Our target is a bacterial protein annotated as dihydroorotate dehydrogenase, possibly one domain of it: MDAEIRLVYVTTPDPDIARAIARDVVAGGLAACANILPGMESLYRWLGKLAQAAETVLILKCRAAGFAALAARVKALHPYDVPCIIALPVSDGTPDYLNWLVRESAGVAMPVDEETM

Our starting binder is a nanobody: EVQLVESGGGLVQPGRSLTLSCAASGFTIKYYAMGWYRQAPGKQRELVAAINTGTTVYADSVKGRFTISRDNAKNSIYLQMNSLRPEDTALYYCAAAKGGYTDNFKYWGQGTQVTVSS

Predicted starting complex, target first:
């Protein structure tokens, strides 16, 4: 049986980008929640050299069926040409939390609040 | 509209220094990879130096003589060229690519000529 929930690992250049993506995809119901972990260090190859940058980890949780839509929206908002957006299946979790994740990642956008717009 | 405008080229004697500038408009360079390329007559365009958020890269032929730098507040990059040699004579182009782990420089300036001659 395929896992119903995905833990989605995204890296961003800074926390401001991570917050902008998180706000959009959580408010839009594509992800149930977001965790933003600043202070990550990336090492990678670039133009034949070892490159290094301070970056941010953005973790999103969504339905497996919703991953394609979530990933497309994250890519659209991400400043990189080829951003890191990968998913891991969630093999287990406490039932109440998993039920909450399914409910809150159904792709139903939050109502627009006139006072916060 | 994305635009890159190079300046600072000219005629200099061997062993002298020159600073190139590239001003970007229509985008913020902060999240872009930026670079300097050069093309001598009859030769292919080659990478001189590139910079992203945390790393610089130089062609072997310019290491220790050229320094790329970035000023996000002025939305500009620079190339400090020291100990210039006749083989550095070329049209120098500013280039930009969206960031990330792969790199495809899609945006180019019109170039500024550097001529090193006695």
């Amino acid at each position: 049986m395929d896992a119903e929930i995905r833990l989605v690992y995204v890296t961003t250049p800074d926390p401001d980008i991570a917050r902008a993506i998180a706000r959009d995809v959580v408010a839009g119901g594509l992800a149930a929640c977001a965790n933003i972990l600043p202070g990550m260090e990336s090492l990678y190859r670039w133009l034949g050299k070892l490159a290094q940058a301070a970056e941010t980890v953005l973790i999103l949780k969504c339905r497996a069926a919703g991953f394609a839509a979530l990933a497309a929206r994250v890519k659209a908002l991400h400043p990189y040409d080829v951003p890191c957006i990968i998913a891991l299946p969630v093999s287990d979790g406490t039932p109440d939390y998993l039920n909450w994740l399914v409910r809150e990642s159904a792709g139903v956008a939050m109502p627009v609040d006139e006072e916060t717009m | 509209e994305v635009q890159l405008v190079e300046s600072g080229g000219g005629l200099v004697q061997p062993g002298r220094s020159l600073t190139l500038s590239c001003a970007a408009s229509g985008f913020t360079i902060k999240y872009y990879a930026m670079g300097w390329y050069r093309q001598a007559p009859g030769k292919q365009r080659e990478l001189v130096a590139a910079i992203n958020t945390g790393t610089t890269v130089y062609a072997d032929s310019v290491k220790g003589r050229f320094t790329i730098s970035r000023d996000n507040a002025k939305n500009s990059i620079y190339l400090q060229m020291n100990s210039l040699r006749p083989e550095d004579t070329a049209l120098y182009y500013c280039a930009a690519a969206k960031g990330g782990y792969t790199d495809n420089f899609k945006y180019w300036g019109q170039g500024t000529q550097v001529t090193v001659s006695s």

Let's begin at the site. The nanobody's CDR1 lies against target P13, D14, I17 and P79. CDR2 gathers around target W46 and its neighbours, and CDR3 reaches target Y44, L47, E55, D81 and V82.

Every structure and binding outcome here is computed, not measured. Numbering runs sequentially along each chain, without an antibody scheme. Mutations are always in the binder, and we compare each variant with the parent sequence, meaning the best design so far.

## Variant 1: positions 30 and 98

The predicted outcome of K30→H with K98→F is a loss of binding. K30 forms a salt bridge with target D14, whereas histidine finds no lasting partner. At 98, packing against target D81 gives way to a hydrogen bond between backbones. The missing salt bridge is a plausible cause, but we cannot separate the two mutations.

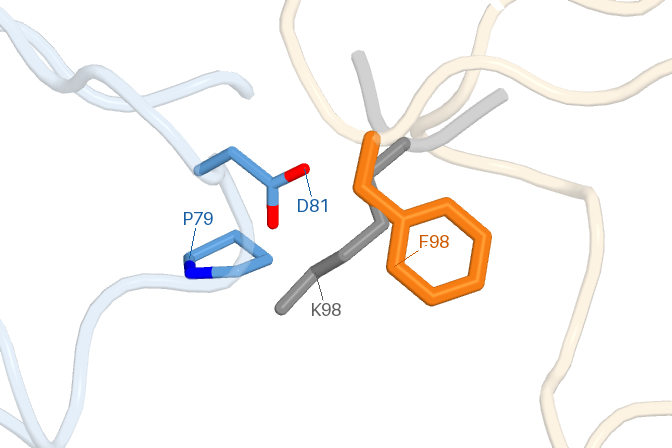
Here is K98→F beside target P79 and D81, with the old side chain gray, the new one orange and target residues blue. Dashes in these pictures mark polar contacts in a single prediction; the description keeps to bonds found in a majority of the models.

## Variant 2: positions 98 and 102

With K98→R and T102→S, computed binding surpasses that of the parent sequence. Where lysine simply rests against target D81, arginine hydrogen-bonds to the backbone of H78 and P79, lies along P79 and Y80, and pairs its own backbone with that of D81. Its broad guanidinium group seems well suited to a loop offering carbonyl oxygens.

Meanwhile, position 102 trades contact with target V82 for a backbone hydrogen bond to W46, and binder Y101 gains a bond to target S42. We carry both mutations forward.

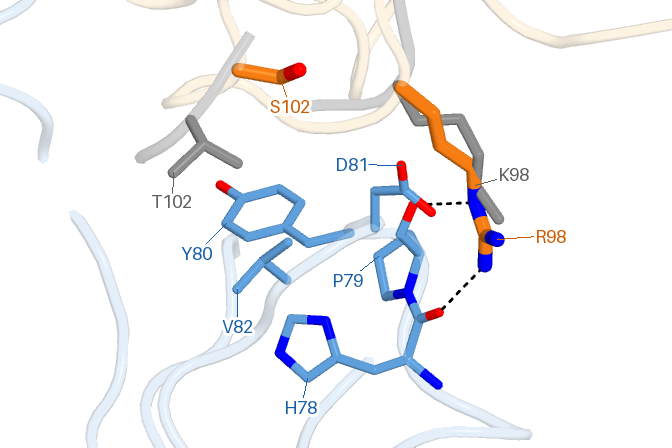
We see K98→R and T102→S with the target stretch from H78 to V82.

## Variant 3: positions 101 and 102

Under Y101→H and S102→V, predicted affinity goes down. Histidine keeps target Y44 and E55 but no longer reaches S42 or Y80. Valine touches target V82 and gives up the bond to W46. Elsewhere, binder F105 gains contact with target L47, while R98 stops packing against target P79. The lost hydrogen bonds may outweigh the new nonpolar contacts.

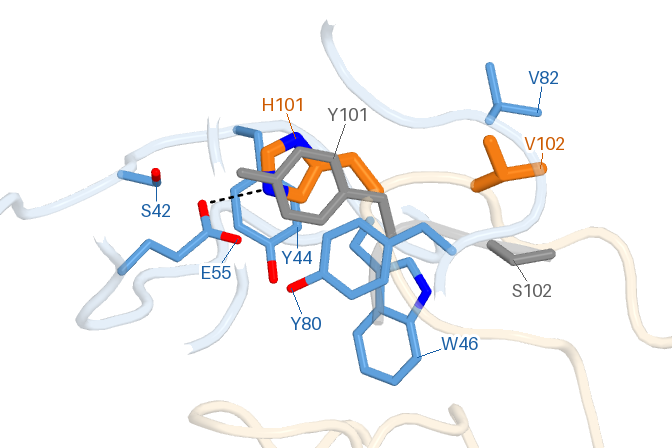
Y101→H and S102→V appear among target S42, Y44, W46, E55, Y80 and V82.

## Variant 4: positions 55 and 57

Now we make T55→V and V57→D, and the modelled result is a steep decline in binding. Position 55 loses contact with target K49 and its hydrogen bond to the Q52 backbone. D57 forms a salt bridge with K49 but abandons W46 and L47. Binder R98 also gains a salt bridge, to target D81. Apparently these charge pairs cannot repay what CDR2 gives up.

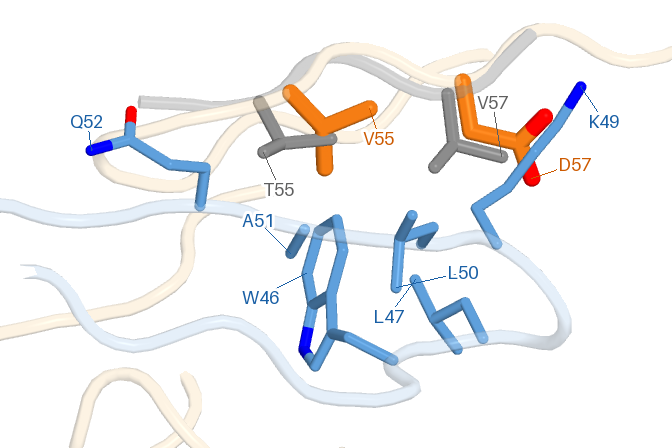
T55→V and V57→D are shown with target W46, L47, K49, A51 and Q52.

## Variant 5: positions 101 and 103

There is reason to expect that Y101→R with D103→T makes binding stronger. Arginine loses tyrosine's contact with target Y80, but keeps S42 and Y44 and turns the hydrogen bond with E55 into a salt bridge. At 103, an aspartate that only grazes the target becomes a threonine resting on L47, a more comfortable neighbour for leucine. Either could help, and both join the parent sequence.

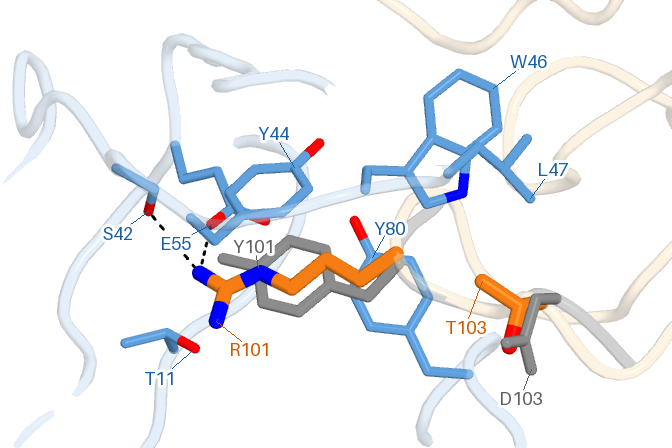
Here are Y101→R and D103→T, with target S42, Y44, L47 and E55.

## Variant 6: positions 55 and 99

For T55→V with G99→P, the prediction is a large loss of binding. Valine keeps threonine's contacts with target W46, K49 and A51. Around the proline, the model shifts toward target D81: R98 gains a salt bridge there but loses its H78 bond and P79 packing. Binder Y31 also loses packing against target D14. Proline may distort CDR3, although T55→V could share the blame.

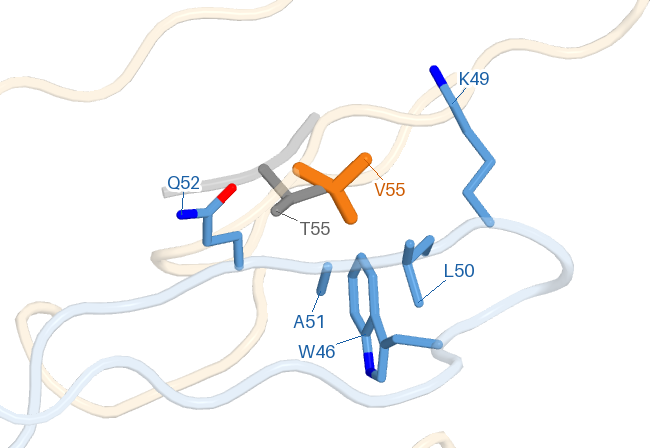
T55→V sits beside target W46, K49 and A51.

## Variant 7: position 98

Predicted binding by the R98→S variant trails that of the parent sequence. Serine retains the backbone pairing with target D81, but the bonds to H78 and P79 and the packing along that loop disappear. Binder R101 picks up a backbone bond to target W46, evidently too little to compensate. This single mutation suggests that the arginine side chain itself matters.

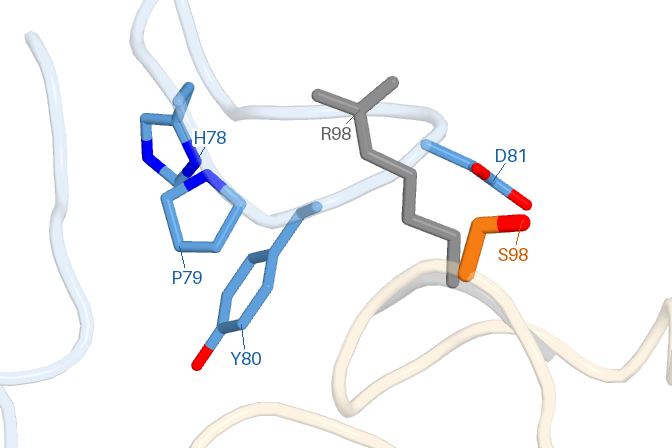
We see R98→S against target H78, P79, Y80 and D81.

## Variant 8: position 101

Under R101→L, computed affinity falls. Leucine still lies against target Y44, but it can form neither the hydrogen bond to S42 nor the salt bridge to E55. We can infer that this spot rewards a polar tip as well as a surface to cover the ring.

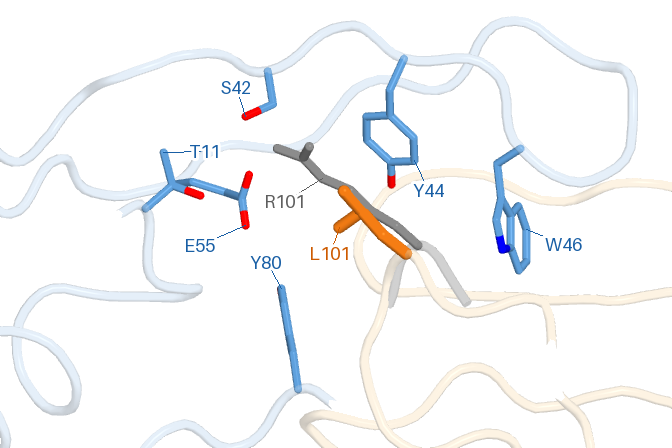
R101→L is shown near target S42, Y44 and E55.

## Variant 9: position 105

Next comes F105→H, and predicted binding declines sharply. Phenylalanine leans on target L47, while the smaller, more polar histidine makes no stable contact. That is a large effect for a modest contact, so F105 may also support the shape of CDR3, though the contacts cannot tell us.

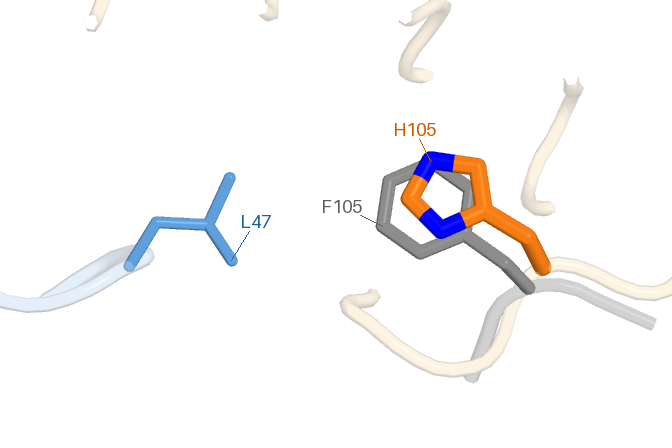
Here is F105→H with target L47.

## Variant 10: positions 99 and 102

G99→I with S102→D is expected to make binding much weaker. Isoleucine gains contact with target Y80 and a backbone bond to D81, but aspartate loses the bond to W46. Binder R98 exchanges its packing on target P79 and Y80 for a bond to the Y80 backbone, and binder A33 comes away from W46. The pair seems to unsettle the surrounding interface.

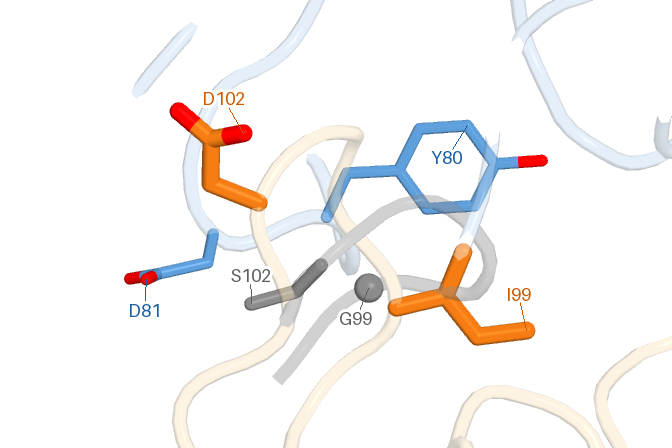
G99→I and S102→D appear with target Y80 and D81.

## Variant 11: position 50

The computed outcome of A50→Y is a heavy loss of binding. Alanine sits directly against target W46. With tyrosine, the complex cannot be modelled reliably, so we have no new contacts to read. The simplest inference is that a large ring does not fit here.

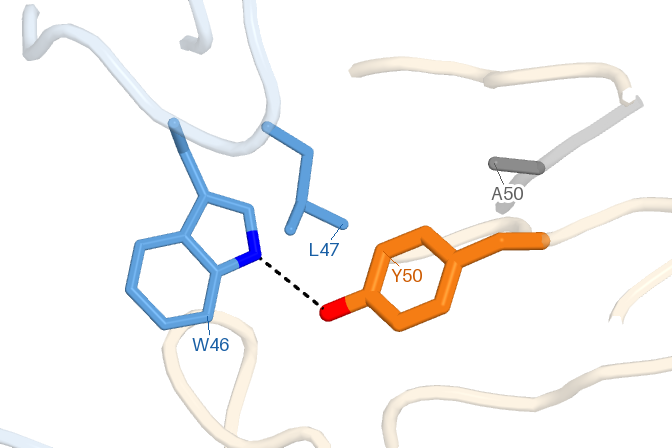
A50→Y is drawn beside target W46 and L47.

## Variant 12: position 100

Modelled binding by the G100→W variant exceeds that of the parent sequence. Glycine only brushes target Y44, W46 and Y80, whereas tryptophan spreads across P13, A53, E55 and Y80. Its broad ring probably fills space that glycine leaves empty, burying more surface. We keep W100.

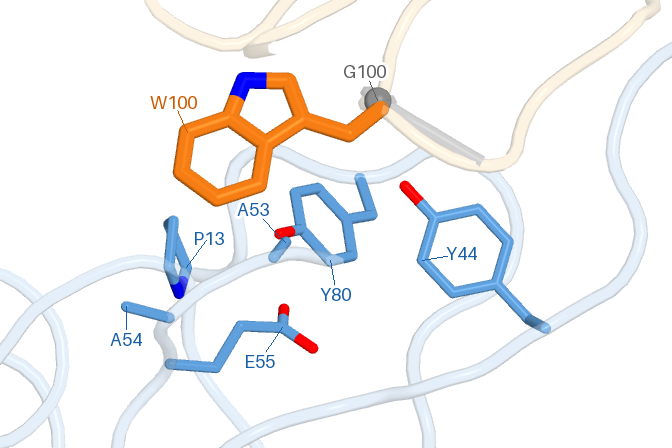
We see G100→W among target P13, A53, E55 and Y80.

## Variant 13: position 54

Under G54→N, predicted affinity holds steady. Glycine has no regular partner, and asparagine adds a hydrogen bond to the backbone of target Q52. Such a bond may do little more than replace one made with water. The parent sequence keeps its glycine.

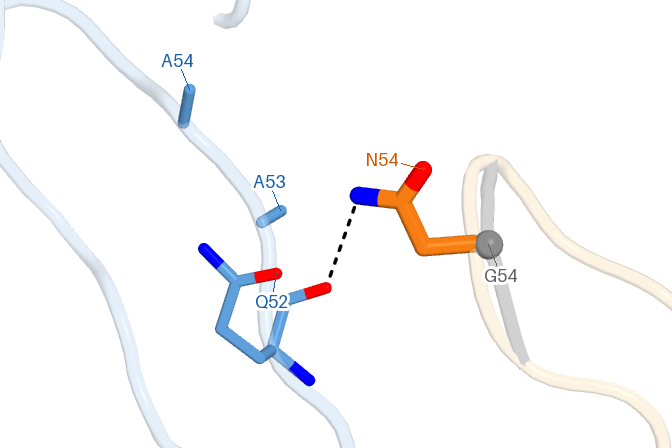
G54→N lies next to target Q52, A53 and A54.

## Variant 14: positions 30 and 98

We now combine K30→N with R98→I, and the computed result is a decline in binding. Asparagine loses the salt bridge to target D14. Isoleucine touches target Y80 and D81 and keeps the backbone pairing, but its side chain cannot hydrogen-bond to H78 or P79. Both mutations remove polar contacts, so both may contribute.

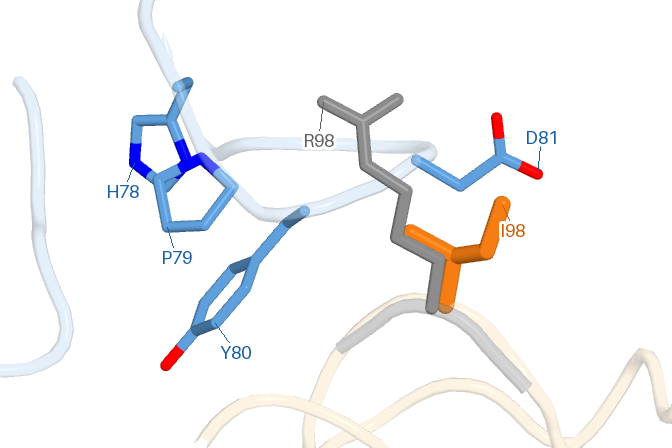
Here is R98→I along target H78, P79, Y80 and D81.

## Variant 15: positions 33 and 57

We can expect A33→L with V57→E to weaken binding greatly. Leucine still meets target W46, but glutamate keeps only L47, losing W46 and K49. Although R98 gains contacts with target D81, binder T55, W100 and R101 lose their hold on target K49, P13 and S42, respectively. Extra bulk or charge around W46 may shift the whole nanobody.

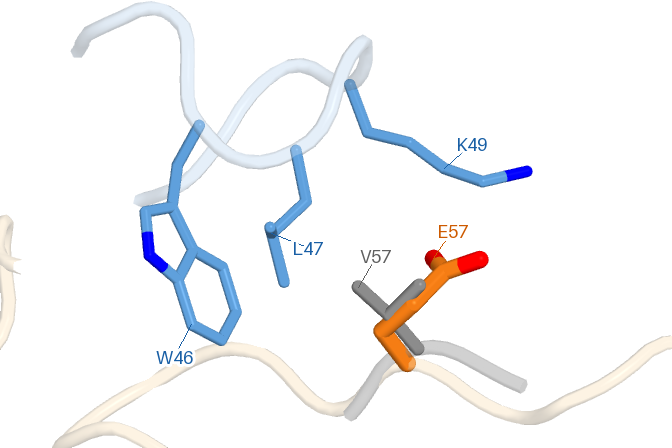
V57→E is shown with target W46, L47 and K49.

## Variant 16: positions 31 and 51

For Y31→L with I51→M, the predicted outcome is a loss of binding. Leucine preserves contact with target P13 and P79 but gives up I17 and D14, including tyrosine's hydrogen bond. Position 51 hardly reaches target W46 either way, though binder A50 loses its contact there. I would suspect the missing tyrosine, without excluding an indirect effect of methionine.

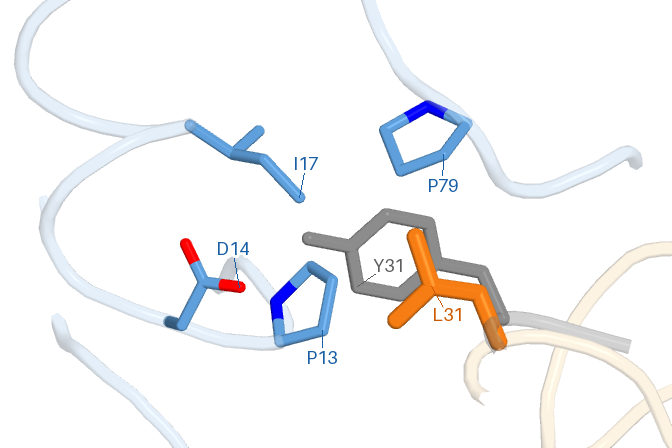
Y31→L appears among target P13, D14, I17 and P79.

## Variant 17: position 30

Computed binding by the K30→R variant resembles that of the parent sequence. Both side chains form a salt bridge with target D14, which suggests that the positive charge matters more than its exact shape. We stay with lysine.

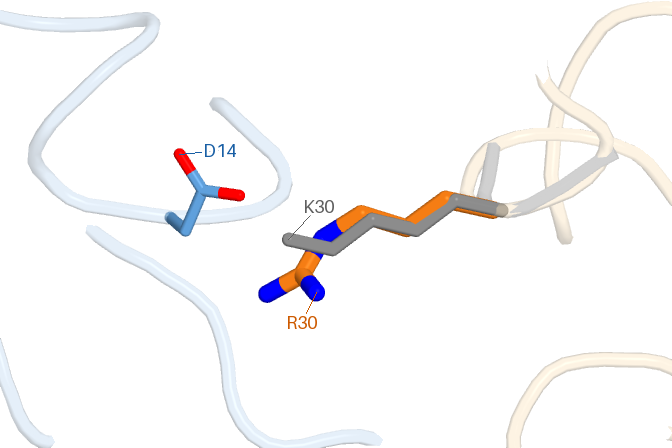
We see K30→R opposite target D14.

## Variant 18: positions 55 and 98

Under T55→W and R98→Q, modelled affinity drops. Tryptophan keeps target A51, touches Q52 and bonds to the L50 backbone, but leaves W46 and K49. Glutamine preserves much of arginine's arrangement, yet misses the bond to target H78. Either loss could explain the result.

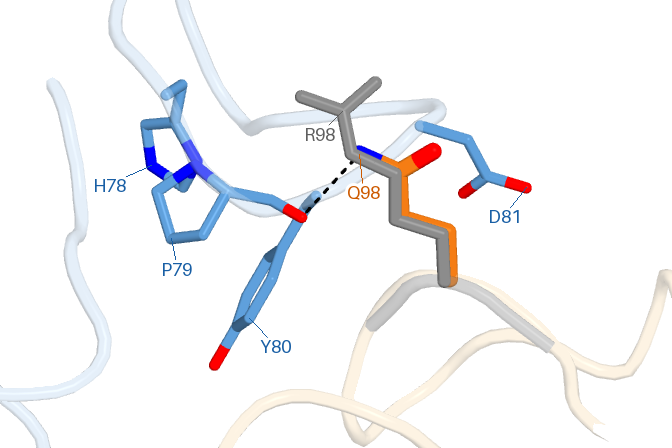
R98→Q sits beside target H78, P79, Y80 and D81.

## Variant 19: position 104

We make N104→D, and the prediction is essentially no change in binding. Asparagine only skims target D81, and aspartate puts a negative charge near that acidic residue. Water may screen the repulsion at so marginal a contact. The parent sequence keeps N104.

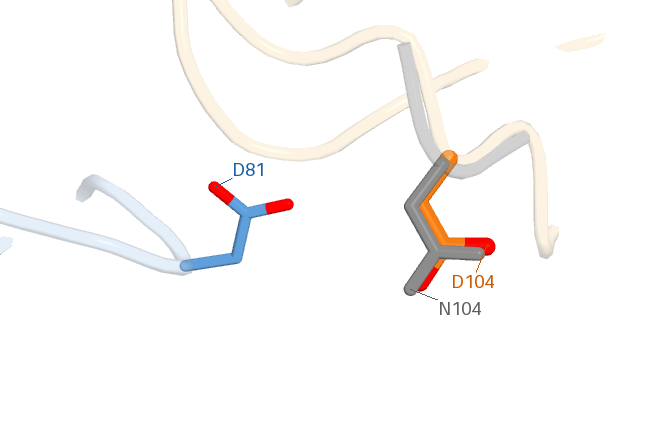
Here is N104→D near target D81.

## The design we arrive at

The best design is variant 12, with this sequence: EVQLVESGGGLVQPGRSLTLSCAASGFTIKYYAMGWYRQAPGKQRELVAAINTGTTVYADSVKGRFTISRDNAKNSIYLQMNSLRPEDTALYYCAAARGWRSTNFKYWGQGTQVTVSS

It carries K98→R, G100→W, Y101→R, T102→S and D103→T, all in CDR3. It is predicted to bind far better than the starting nanobody, and its interface is modelled with confidence.

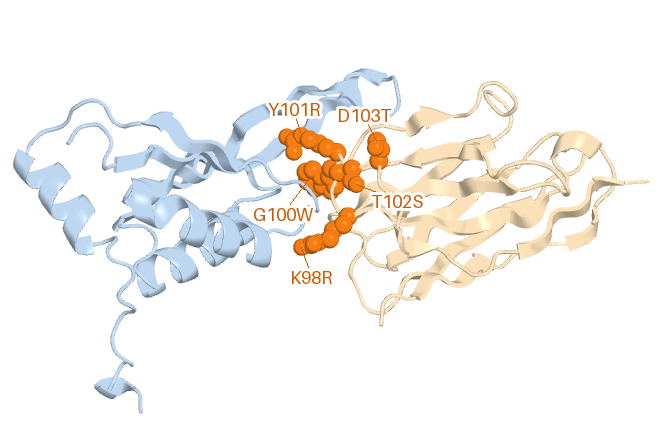
The whole final complex shows the target in pale blue and the binder in pale orange, with side chains that differ from the start as orange spheres.

So what does this target want? In CDR3, the predictions favor arginine at 98 to bond with the backbone of target H78 and P79, tryptophan at 100 to cover the surface around P13 and Y80, and arginine at 101 to engage S42, Y44 and E55. They also favor phenylalanine over histidine at 105, although its contact with target L47 is not steady across models. The small hydroxyl-bearing S102 and T103 fit well, but neither is tested alone.

Around target W46, the predictions favor compact, uncharged binder residues: A50 most directly, and A33, T55 and V57 on the evidence of paired mutations. In CDR1, they point to a positive charge at 30 and tyrosine at 31, both facing target D14.

They argue against bulk at 50 and against removing the arginine tips at 98 and 101. Acids at 57 and replacements for G99 also look risky, though we see them only in pairs. Throughout, a new hydrogen bond or salt bridge is no guarantee of better predicted binding, so we should always ask which existing contacts it costs.